# Designing a minibinder against a CopG family protein

The target is a ribbon-helix-helix protein of the CopG family from Acidobacteriaceae, or possibly one domain of it. The site is a largely hydrophobic helical surface with a few charged side chains and an adjoining loop.

Target sequence: MRVLPNTETRTLEDRLSRSKSRPARAYVAQARVTGPEQHELESAARRQGKALSEWARDVLLREARHSSGDAVFTELIATRMLMVNLLKPLALGEKVSPAWITEAMTMVRKEKHKAAQEVMQQYTQAAGKE

The starting minibinder, 85 residues long: MHSEEFKSIVRDILDRLRSILRAMGPSTPRRKYELIAYLLEIIVDLSGASPEAREMARRILSEDLSDAEIRRRLQALIDRLLEEV

Predicted complex (target, then binder):
């Protein structure tokens, strides 16, 4: 595992591209476990009808994918927020100060994940009503 | 109003949508393509895009297109709008 220094701002495309690709299965992710732990893991895999190695891969990837699984949708929602807060007022002839632009972009960066979760919940409710 | 700020923000938004679209893989749900199309229609309206760009936007969701065709049309529309800004 690599330890990275402070993450600098990356291009949107770079962040999204990293979340989409998986390399071929050329490597092994593993940990040593005790006998009781091995039994517990084997039992969990068996309950799902999976070989231990396949179950473990699915679990590890699911855990790793939490933030990357939402990245595209989150950035689409962030884009909508930018349009509502910046583009629409400008199109309507409102004055937009440089300070307001900075504040709006900061707010979008800070709130996009929560906003995306809220919109996803609304989509789930709407799909259930159909 | 097509002020310098407006045009700069439109360009930034279009670049962002282009990057998002490029990152979307073949298994992306159709709904995400439709969301991009919806956002692009708003940009077309607010920016006063050419009649050709308006027609491009309208046809993306009105025609019976595969996901690959929608993606190609979205890319073309974004590039066209970036040209027009």
């Amino acid at each position: 595992m690599r330890v990275l220094p402070n993450t600098e701002t990356r291009t949107l495309e770079d962040r999204l591209s990293r979340s989409k690709s998986r390399p071929a299965r050329a490597y092994v992710a593993q940990a040593r476990v005790t006998g009781p732990e091995q039994h517990e893991l084997e039992s969990a895999a068996r309950r799902q009808g999976k070989a231990l190695s396949e179950w473990a891969r699915d679990v590890l990837l699911r855990e790793a994918r939490h933030s990357s699984g939402d990245a595209v949708f989150t950035e689409l929602i962030a884009t909508r927020m930018l349009m509502v807060n910046l583009l629409k007022p400008l199109a309507l002839g409102e004055k937009v100060s440089p300070a307001w632009i900075t504040e709006a972009m900061t707010m979008v960066r800070k709130e996009k994940h929560k906003a995306a979760q809220e919109v996803m919940q609304q989509y789930t409710q709407a799909a259930g009503k159909e | 109003m097509h002020s310098e700020e407006f045009k700069s923000i439109v360009r930034d938004i279009l670049d962002r949508l282009r990057s998002i679209l490029r990152a979307m893989g073949p298994s992306t749900p159709r709904r995400k393509y439709e969301l991009i199309a919806y956002l692009l229609e708003i940009i077309v309206d607010l920016s006063g895009a050419s009649p050709e760009a308006r027609e491009m936007a309208r046809r993306i969701l009105s025609e019976d297109l595969s996901d690959a065709e929608i993606r190609r049309r979205l890319q073309a529309l974004i590039d066209r709008l970036l040209e027009e800004v």

All structures and changes in binding described here come from computer predictions, with no laboratory measurement.

The binder lays its first two helices along the target, mainly between target residues Val72 and Ala91. Each round mutates the best design so far, called the parent, which is replaced only when a variant ranks higher.

## The ends of the interface

Round 1. What does Glu5→Gln/Ala23→Arg do? At opposite ends of the binder's first helix, Glu5 touches target Leu90 and Ala23 touches target Leu16.

Result: Predicted affinity is higher, and this becomes the parent. Gln5 keeps Leu90, reaches target Val96 and hydrogen-bonds to its backbone. Arg23 only grazes target Ala71, Val72 and Glu75, while binder Arg16 gains a hydrogen bond to target Thr79. The amide's bond to the loop plausibly helps, but neither mutation is tested alone.

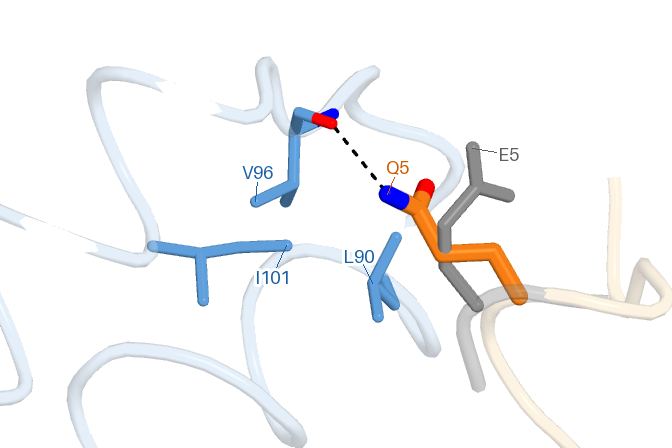
Glu5→Gln near target Leu90, Val96 and Ile101, with the old side chain gray, the new one orange and target residues blue. Throughout, dashed lines are the polar contacts of just the one model drawn; the description keeps to bonds found in a majority of the models.

Round 2. What about Gln5→Tyr/Arg31→Trp? Gln5 contacts target Leu90 and Val96, and Arg31, in the second helix, lies against target Met120 and Tyr123.

Result: The variant ranks far lower. The model cannot place it confidently, so the cause is uncertain, though either bulky ring might fit poorly.

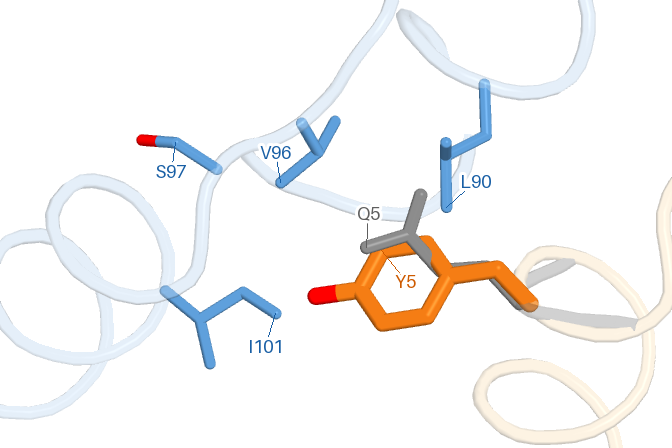
Gln5→Tyr near target Leu90, Val96 and Ile101, with the variant laid onto the parent's pose.

Round 3. How does His2→Asn fare? His2 sits in the binder's opening loop and has no lasting contact with the target.

Result: By the model, binding is much less likely. Asn2 makes no stable contact either, and binder Lys32 loses target Leu76. These contacts do not explain so large a drop.

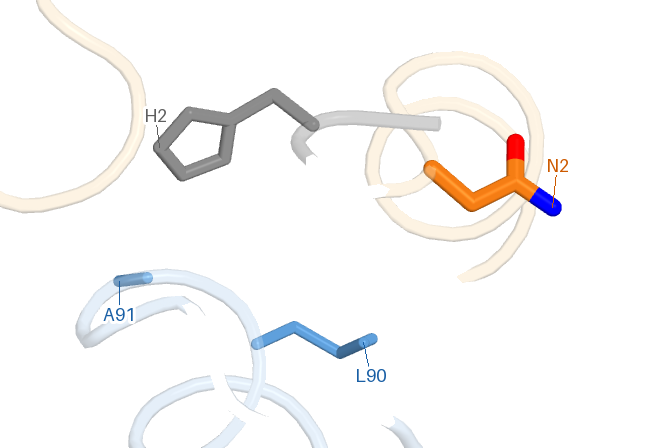
His2→Asn, shown with target Leu90 and Ala91.

## The surface around target Met83 and Leu87

Round 4. What follows from Val10→Ala, where the first helix rests on target Leu87?

Result: The variant outperforms the parent in silico and replaces it. Ala10 only brushes Leu87, binder Ile13 gains target Leu82, and binder Lys32 loses target Leu76. Alanine suits a helix better than β-branched valine does, which may account for the gain.

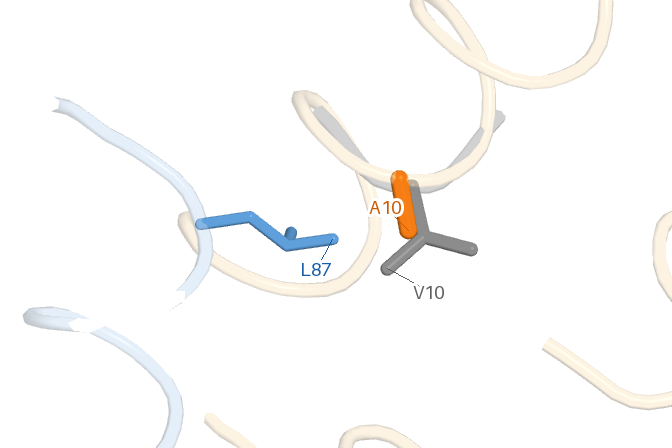
Val10→Ala beside target Leu87.

Round 5. What does His2→Asn/Leu39→Ile do? His2 has no regular partner, while Leu39, in the second helix, lies against target Arg80 and Met83.

Result: Predicted affinity is far lower. Ile39 keeps Arg80, but it and binder Ile43 both lose Met83, while binder Lys32 regains target Leu76. Since His2→Asn causes a large drop alone, it may be enough to cause this one.

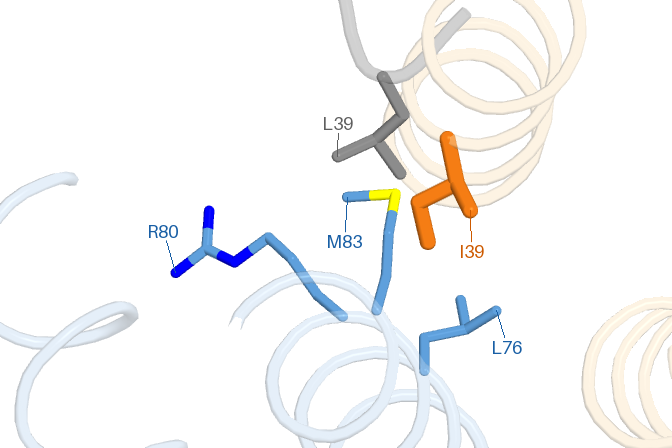
Leu39→Ile among target Leu76, Arg80 and Met83.

Round 6. And Lys32→His/Leu39→Ile? Both sit in the second helix, Lys32 against target Val72 and Leu39 against target Arg80 and Met83.

Result: The ranking is about the same, so the parent stays. His32 meets target Phe73, and Ile39 keeps leucine's partners. Binder Ile43 loses Met83, and binder Arg16 loses target Thr79 and its salt bridge to target Glu75. Isoleucine seems acceptable at 39, at least in this pairing.

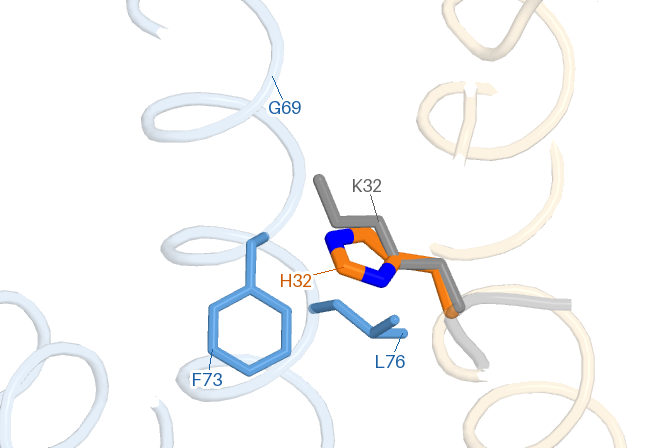
Lys32→His near target Gly69, Phe73 and Leu76, with the parent laid onto the new pose.

Round 7. What if the same residues, touching target Val72, Arg80 and Met83, undergo Lys32→Asn/Leu39→Phe?

Result: Predicted affinity hardly moves. Asn32 touches target Leu76, Phe39 adds Leu76 to leucine's partners, and binder Ile43 loses Met83. Both mutated positions appear to accept varied shapes.

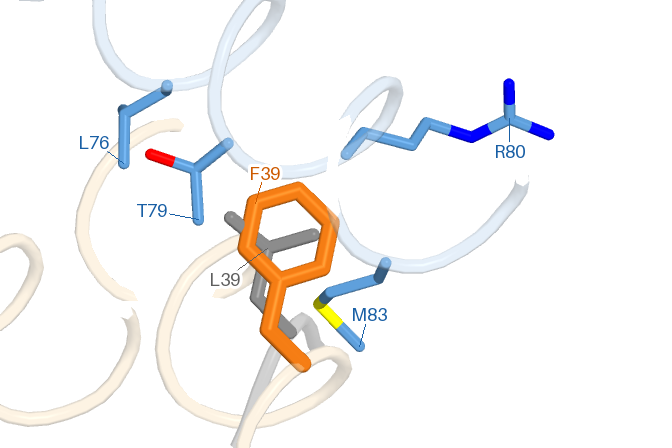
Leu39→Phe among target Leu76, Thr79, Arg80 and Met83.

Round 8. How does Phe6→Pro/Leu46→Met fare? Phe6, in the first helix, covers target Leu87, Leu90 and Ala91. Leu46, in the second, meets target Leu87, Lys88 and Ala91.

Result: The pair is predicted to destabilize the complex greatly. Pro6 retains only Leu90, and Met46 loses Lys88. Binder Ile13 and Arg16 lose target Leu82 and Thr79, respectively. Proline removes a broad aromatic surface and can distort a helix, making it the likelier cause, though the mutations are not separated.

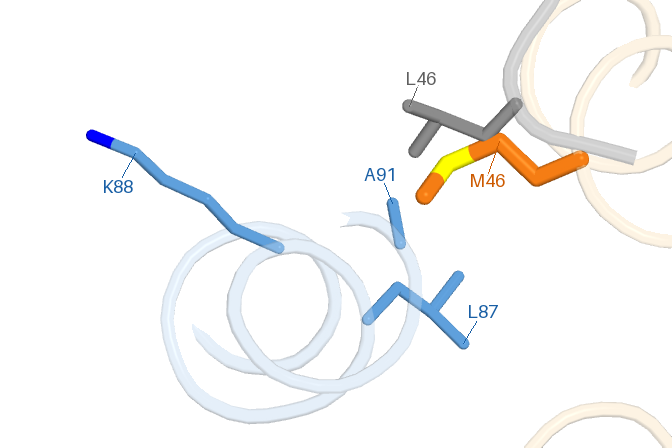
Leu46→Met beside target Leu87, Lys88 and Ala91.

## The middle of the site, from target Glu75 to Met83

Round 9. What does Arg16→Phe do? This first-helix arginine forms a salt bridge with target Glu75 and lies along target Thr79 and Leu82.

Result: The variant underperforms by a wide margin in silico. Phe16 touches only Glu75, while binder Ile9 loses target Leu90 and binder Ile13 loses Leu82. A rigid, uncharged ring probably cannot replace arginine's flexible stem and positive tip.

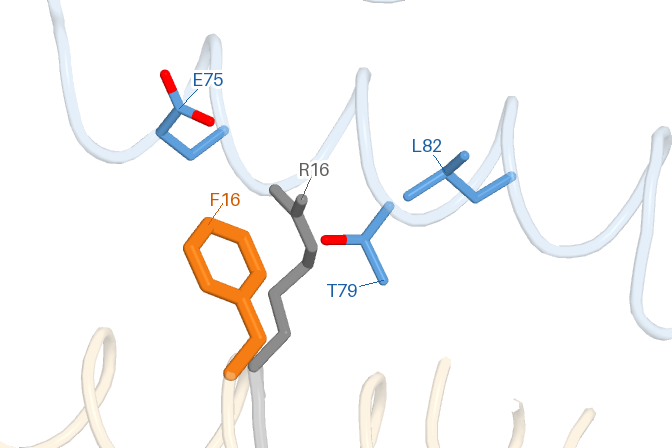
Arg16→Phe near target Glu75, Thr79 and Leu82.

Round 10. What about Ile42→Met, where the second helix touches target Met83?

Result: It ranks about level with the parent. Met42 still meets Met83, suggesting that either hydrophobic side chain serves.

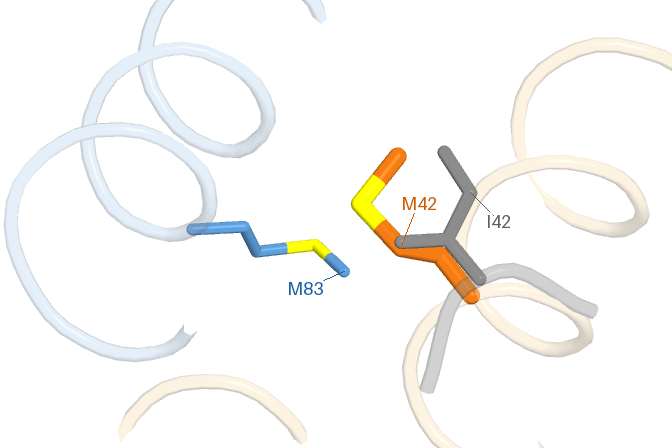
Ile42→Met beside target Met83.

Round 11. What comes of Arg16→Leu/Ile43→Trp? Arg16 engages target Glu75, Thr79 and Leu82, and Ile43, in the second helix, touches target Met83.

Result: Predicted affinity is much lower. Leu16 has no salt bridge and only skims Thr79 and Leu82, while Trp43 keeps Met83. Losing arginine's reach and charge is a plausible cause, although tryptophan's bulk may contribute.

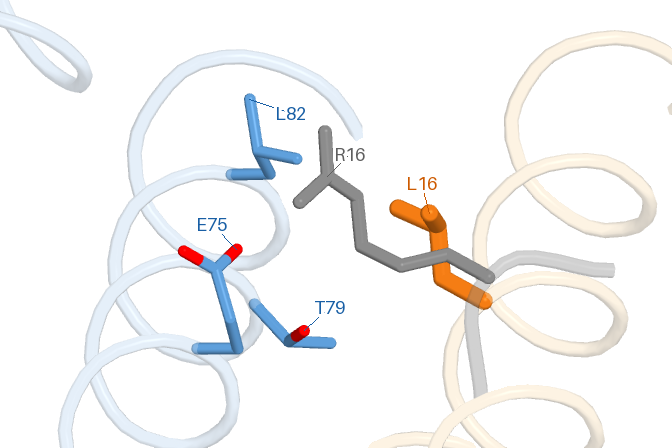
Arg16→Leu near target Glu75, Thr79 and Leu82.

Round 12. And Gln5→Met/Arg16→His? Gln5 touches target Leu90 and bonds to the backbone of target Val96, while Arg16 spans target Glu75, Thr79 and Leu82.

Result: The model rates this variant far less likely to bind. Met5 touches target Leu90, Val96 and Ile101 but lacks the backbone bond. His16 hydrogen-bonds to Glu75 without reaching Thr79 or Leu82, and binder Ile13 also loses Leu82. The shorter, mostly neutral histidine may be a poor substitute, but either mutation could matter.

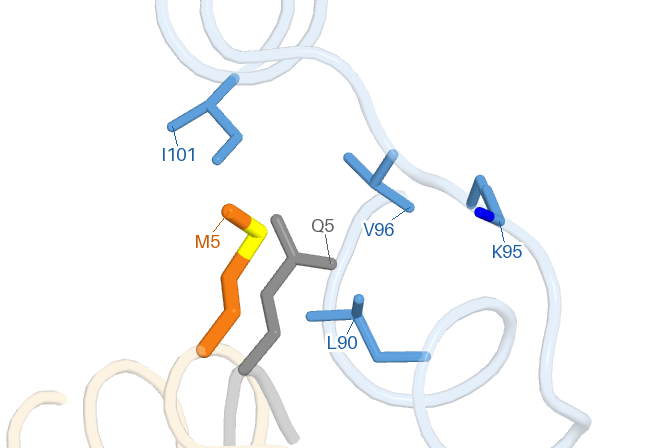
Gln5→Met among target Leu90, Lys95, Val96 and Ile101.

## Along the binder's two contact helices

Round 13. How does Ile13→Leu fare, where the first helix meets target Leu82, Met83 and Leu87?

Result: Predicted affinity is essentially unchanged. Leu13 keeps the same partners, so this patch seems indifferent to where the side chain branches.

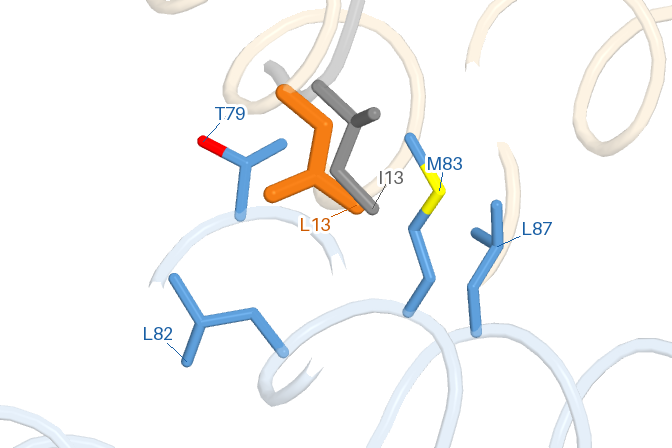
Ile13→Leu among target Thr79, Leu82, Met83 and Leu87.

Round 14. What does Ala10→Leu do at a position that only grazes target Leu87?

Result: The variant ties roughly with the parent in silico. Leu10 restores fuller contact with Leu87 without apparent benefit. Leucine and alanine both favor helices, so valine's disadvantage may lie in its branching more than its size.

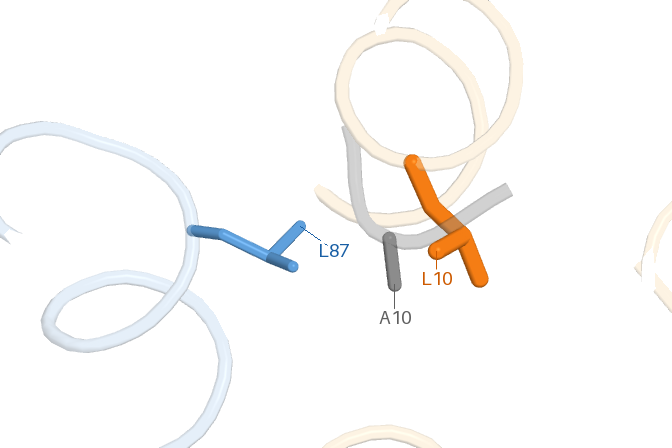
Ala10→Leu beside target Leu87.

Round 15. What about Leu39→Phe alone, replacing the leucine against target Arg80 and Met83?

Result: The ranking barely shifts. Phe39 adds target Leu76 and Thr79, and binder Lys32 also gains Leu76. However, binder Arg16 loses Thr79 and its salt bridge, and binder Leu35 loses target Phe73. The gains and losses may cancel.

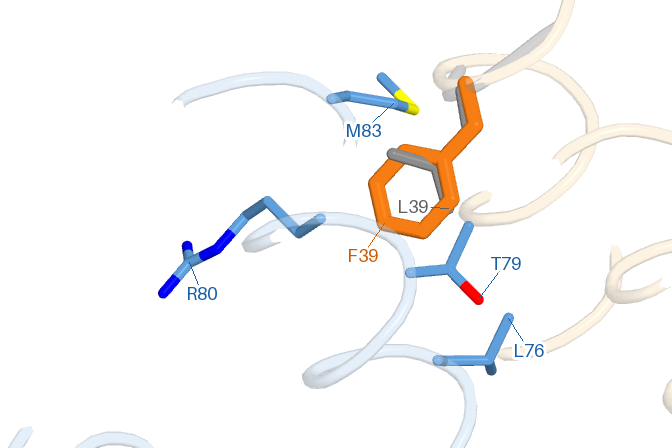
Leu39→Phe near target Leu76, Thr79, Arg80 and Met83, with the parent laid onto the new pose.

Round 16. What follows from Leu46→Lys, where the second helix touches target Leu87, Lys88 and Ala91?

Result: The complex is predicted to be about as stable as before. Lys46 keeps only Ala91, and binder Arg16 loses target Thr79 and its salt bridge. At this edge of the site, lysine's charge may be able to stay in water.

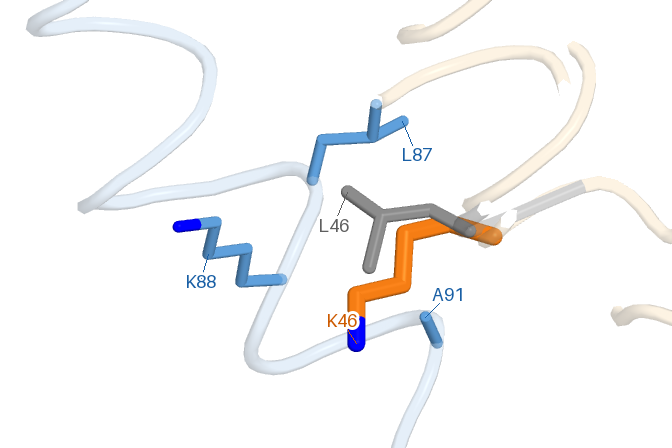
Leu46→Lys beside target Leu87, Lys88 and Ala91.

Round 17. What does Ile9→Leu/Arg16→Glu do? In the first helix, Ile9 rests on target Leu87 and Leu90, and Arg16 engages target Glu75, Thr79 and Leu82.

Result: The variant ranks far lower. It adopts a different pose, with Leu9 against target Phe73, Leu76, Ile77 and Arg80, and Glu16 touching target Met83 and forming a salt bridge with target Lys88. Repulsion between Glu16 and target Glu75 may disfavor the original arrangement, though the effect of Leu9 is not isolated.

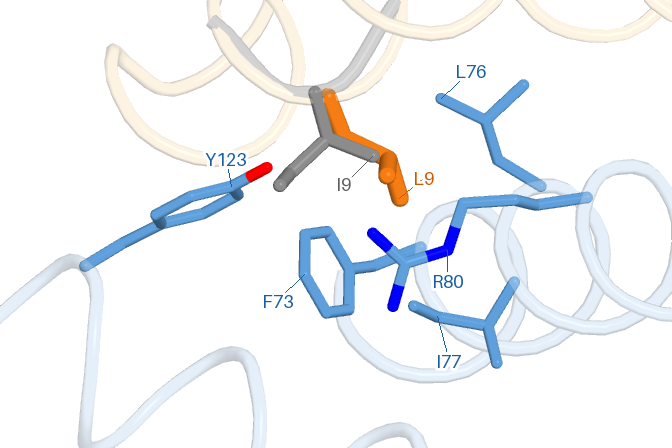
Ile9→Leu near target Phe73, Leu76, Ile77 and Arg80, with the parent laid onto the new pose.

Round 18. How does Arg23→Lys fare at the end of the first helix, where arginine just brushes target Ala71?

Result: Predicted affinity stays about the same. Lys23 has no persistent contact, suggesting that arginine's light touch contributes little.

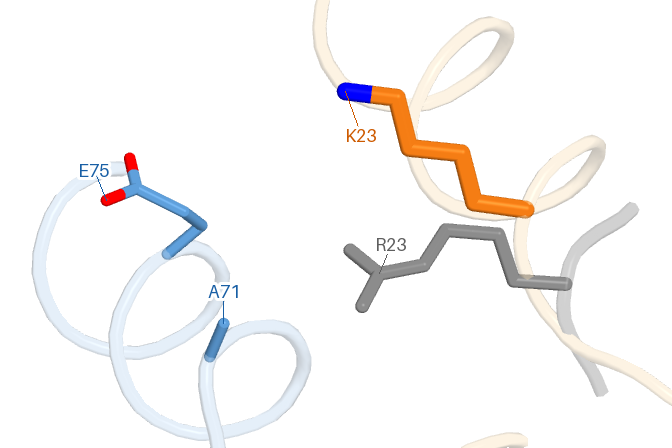
Arg23→Lys near target Ala71 and Glu75.

## The whole interface

The best design is the parent from round 4. It carries Glu5→Gln/Val10→Ala/Ala23→Arg and ranks far higher than the starting design.

Its sequence: MHSEQFKSIARDILDRLRSILRRMGPSTPRRKYELIAYLLEIIVDLSGASPEAREMARRILSEDLSDAEIRRRLQALIDRLLEEV

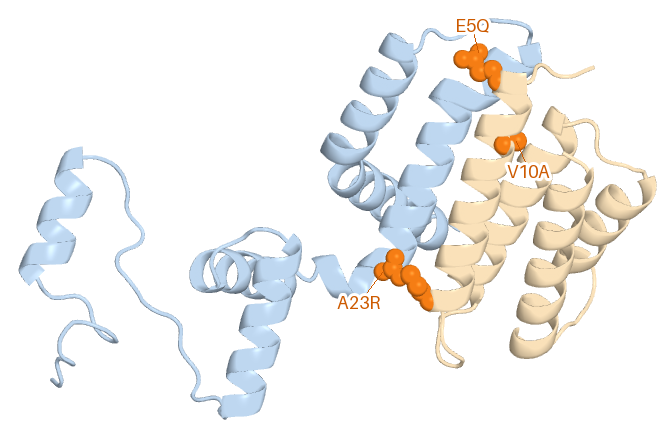
The final complex, with the target pale blue, the binder pale orange and the side chains changed from the start as orange spheres.

The predictions favor a hydrophobic face built from two helices. In the confidently modelled final complex, binder Phe6, Ile9, Ile13 and Leu46 cover the target from Leu82 to Ala91. Binder Leu39, Ile42 and Ile43 gather around target Met83, while binder Ile20, Leu35 and Ile36 meet target Leu76. Leucine at 13, phenylalanine at 39, methionine at 42 and even lysine at 46 are tolerated without gain.

At binder position 16, the predictions favor arginine, facing target Glu75. Every variant replacing it ranks far lower, although only phenylalanine is tested alone. Its salt bridge disappears in some variants without penalty, so that bond is probably only part of its value. They also favor a helix-friendly alanine or leucine at 10 and, less certainly, glutamine at 5 to bond with the target's loop backbone.

The predictions argue against asparagine at binder position 2, for reasons the contacts leave unclear. On the weaker evidence of paired mutations, they also discourage proline at 6, a negative charge at 16, and large aromatic residues at 5 and 31 together.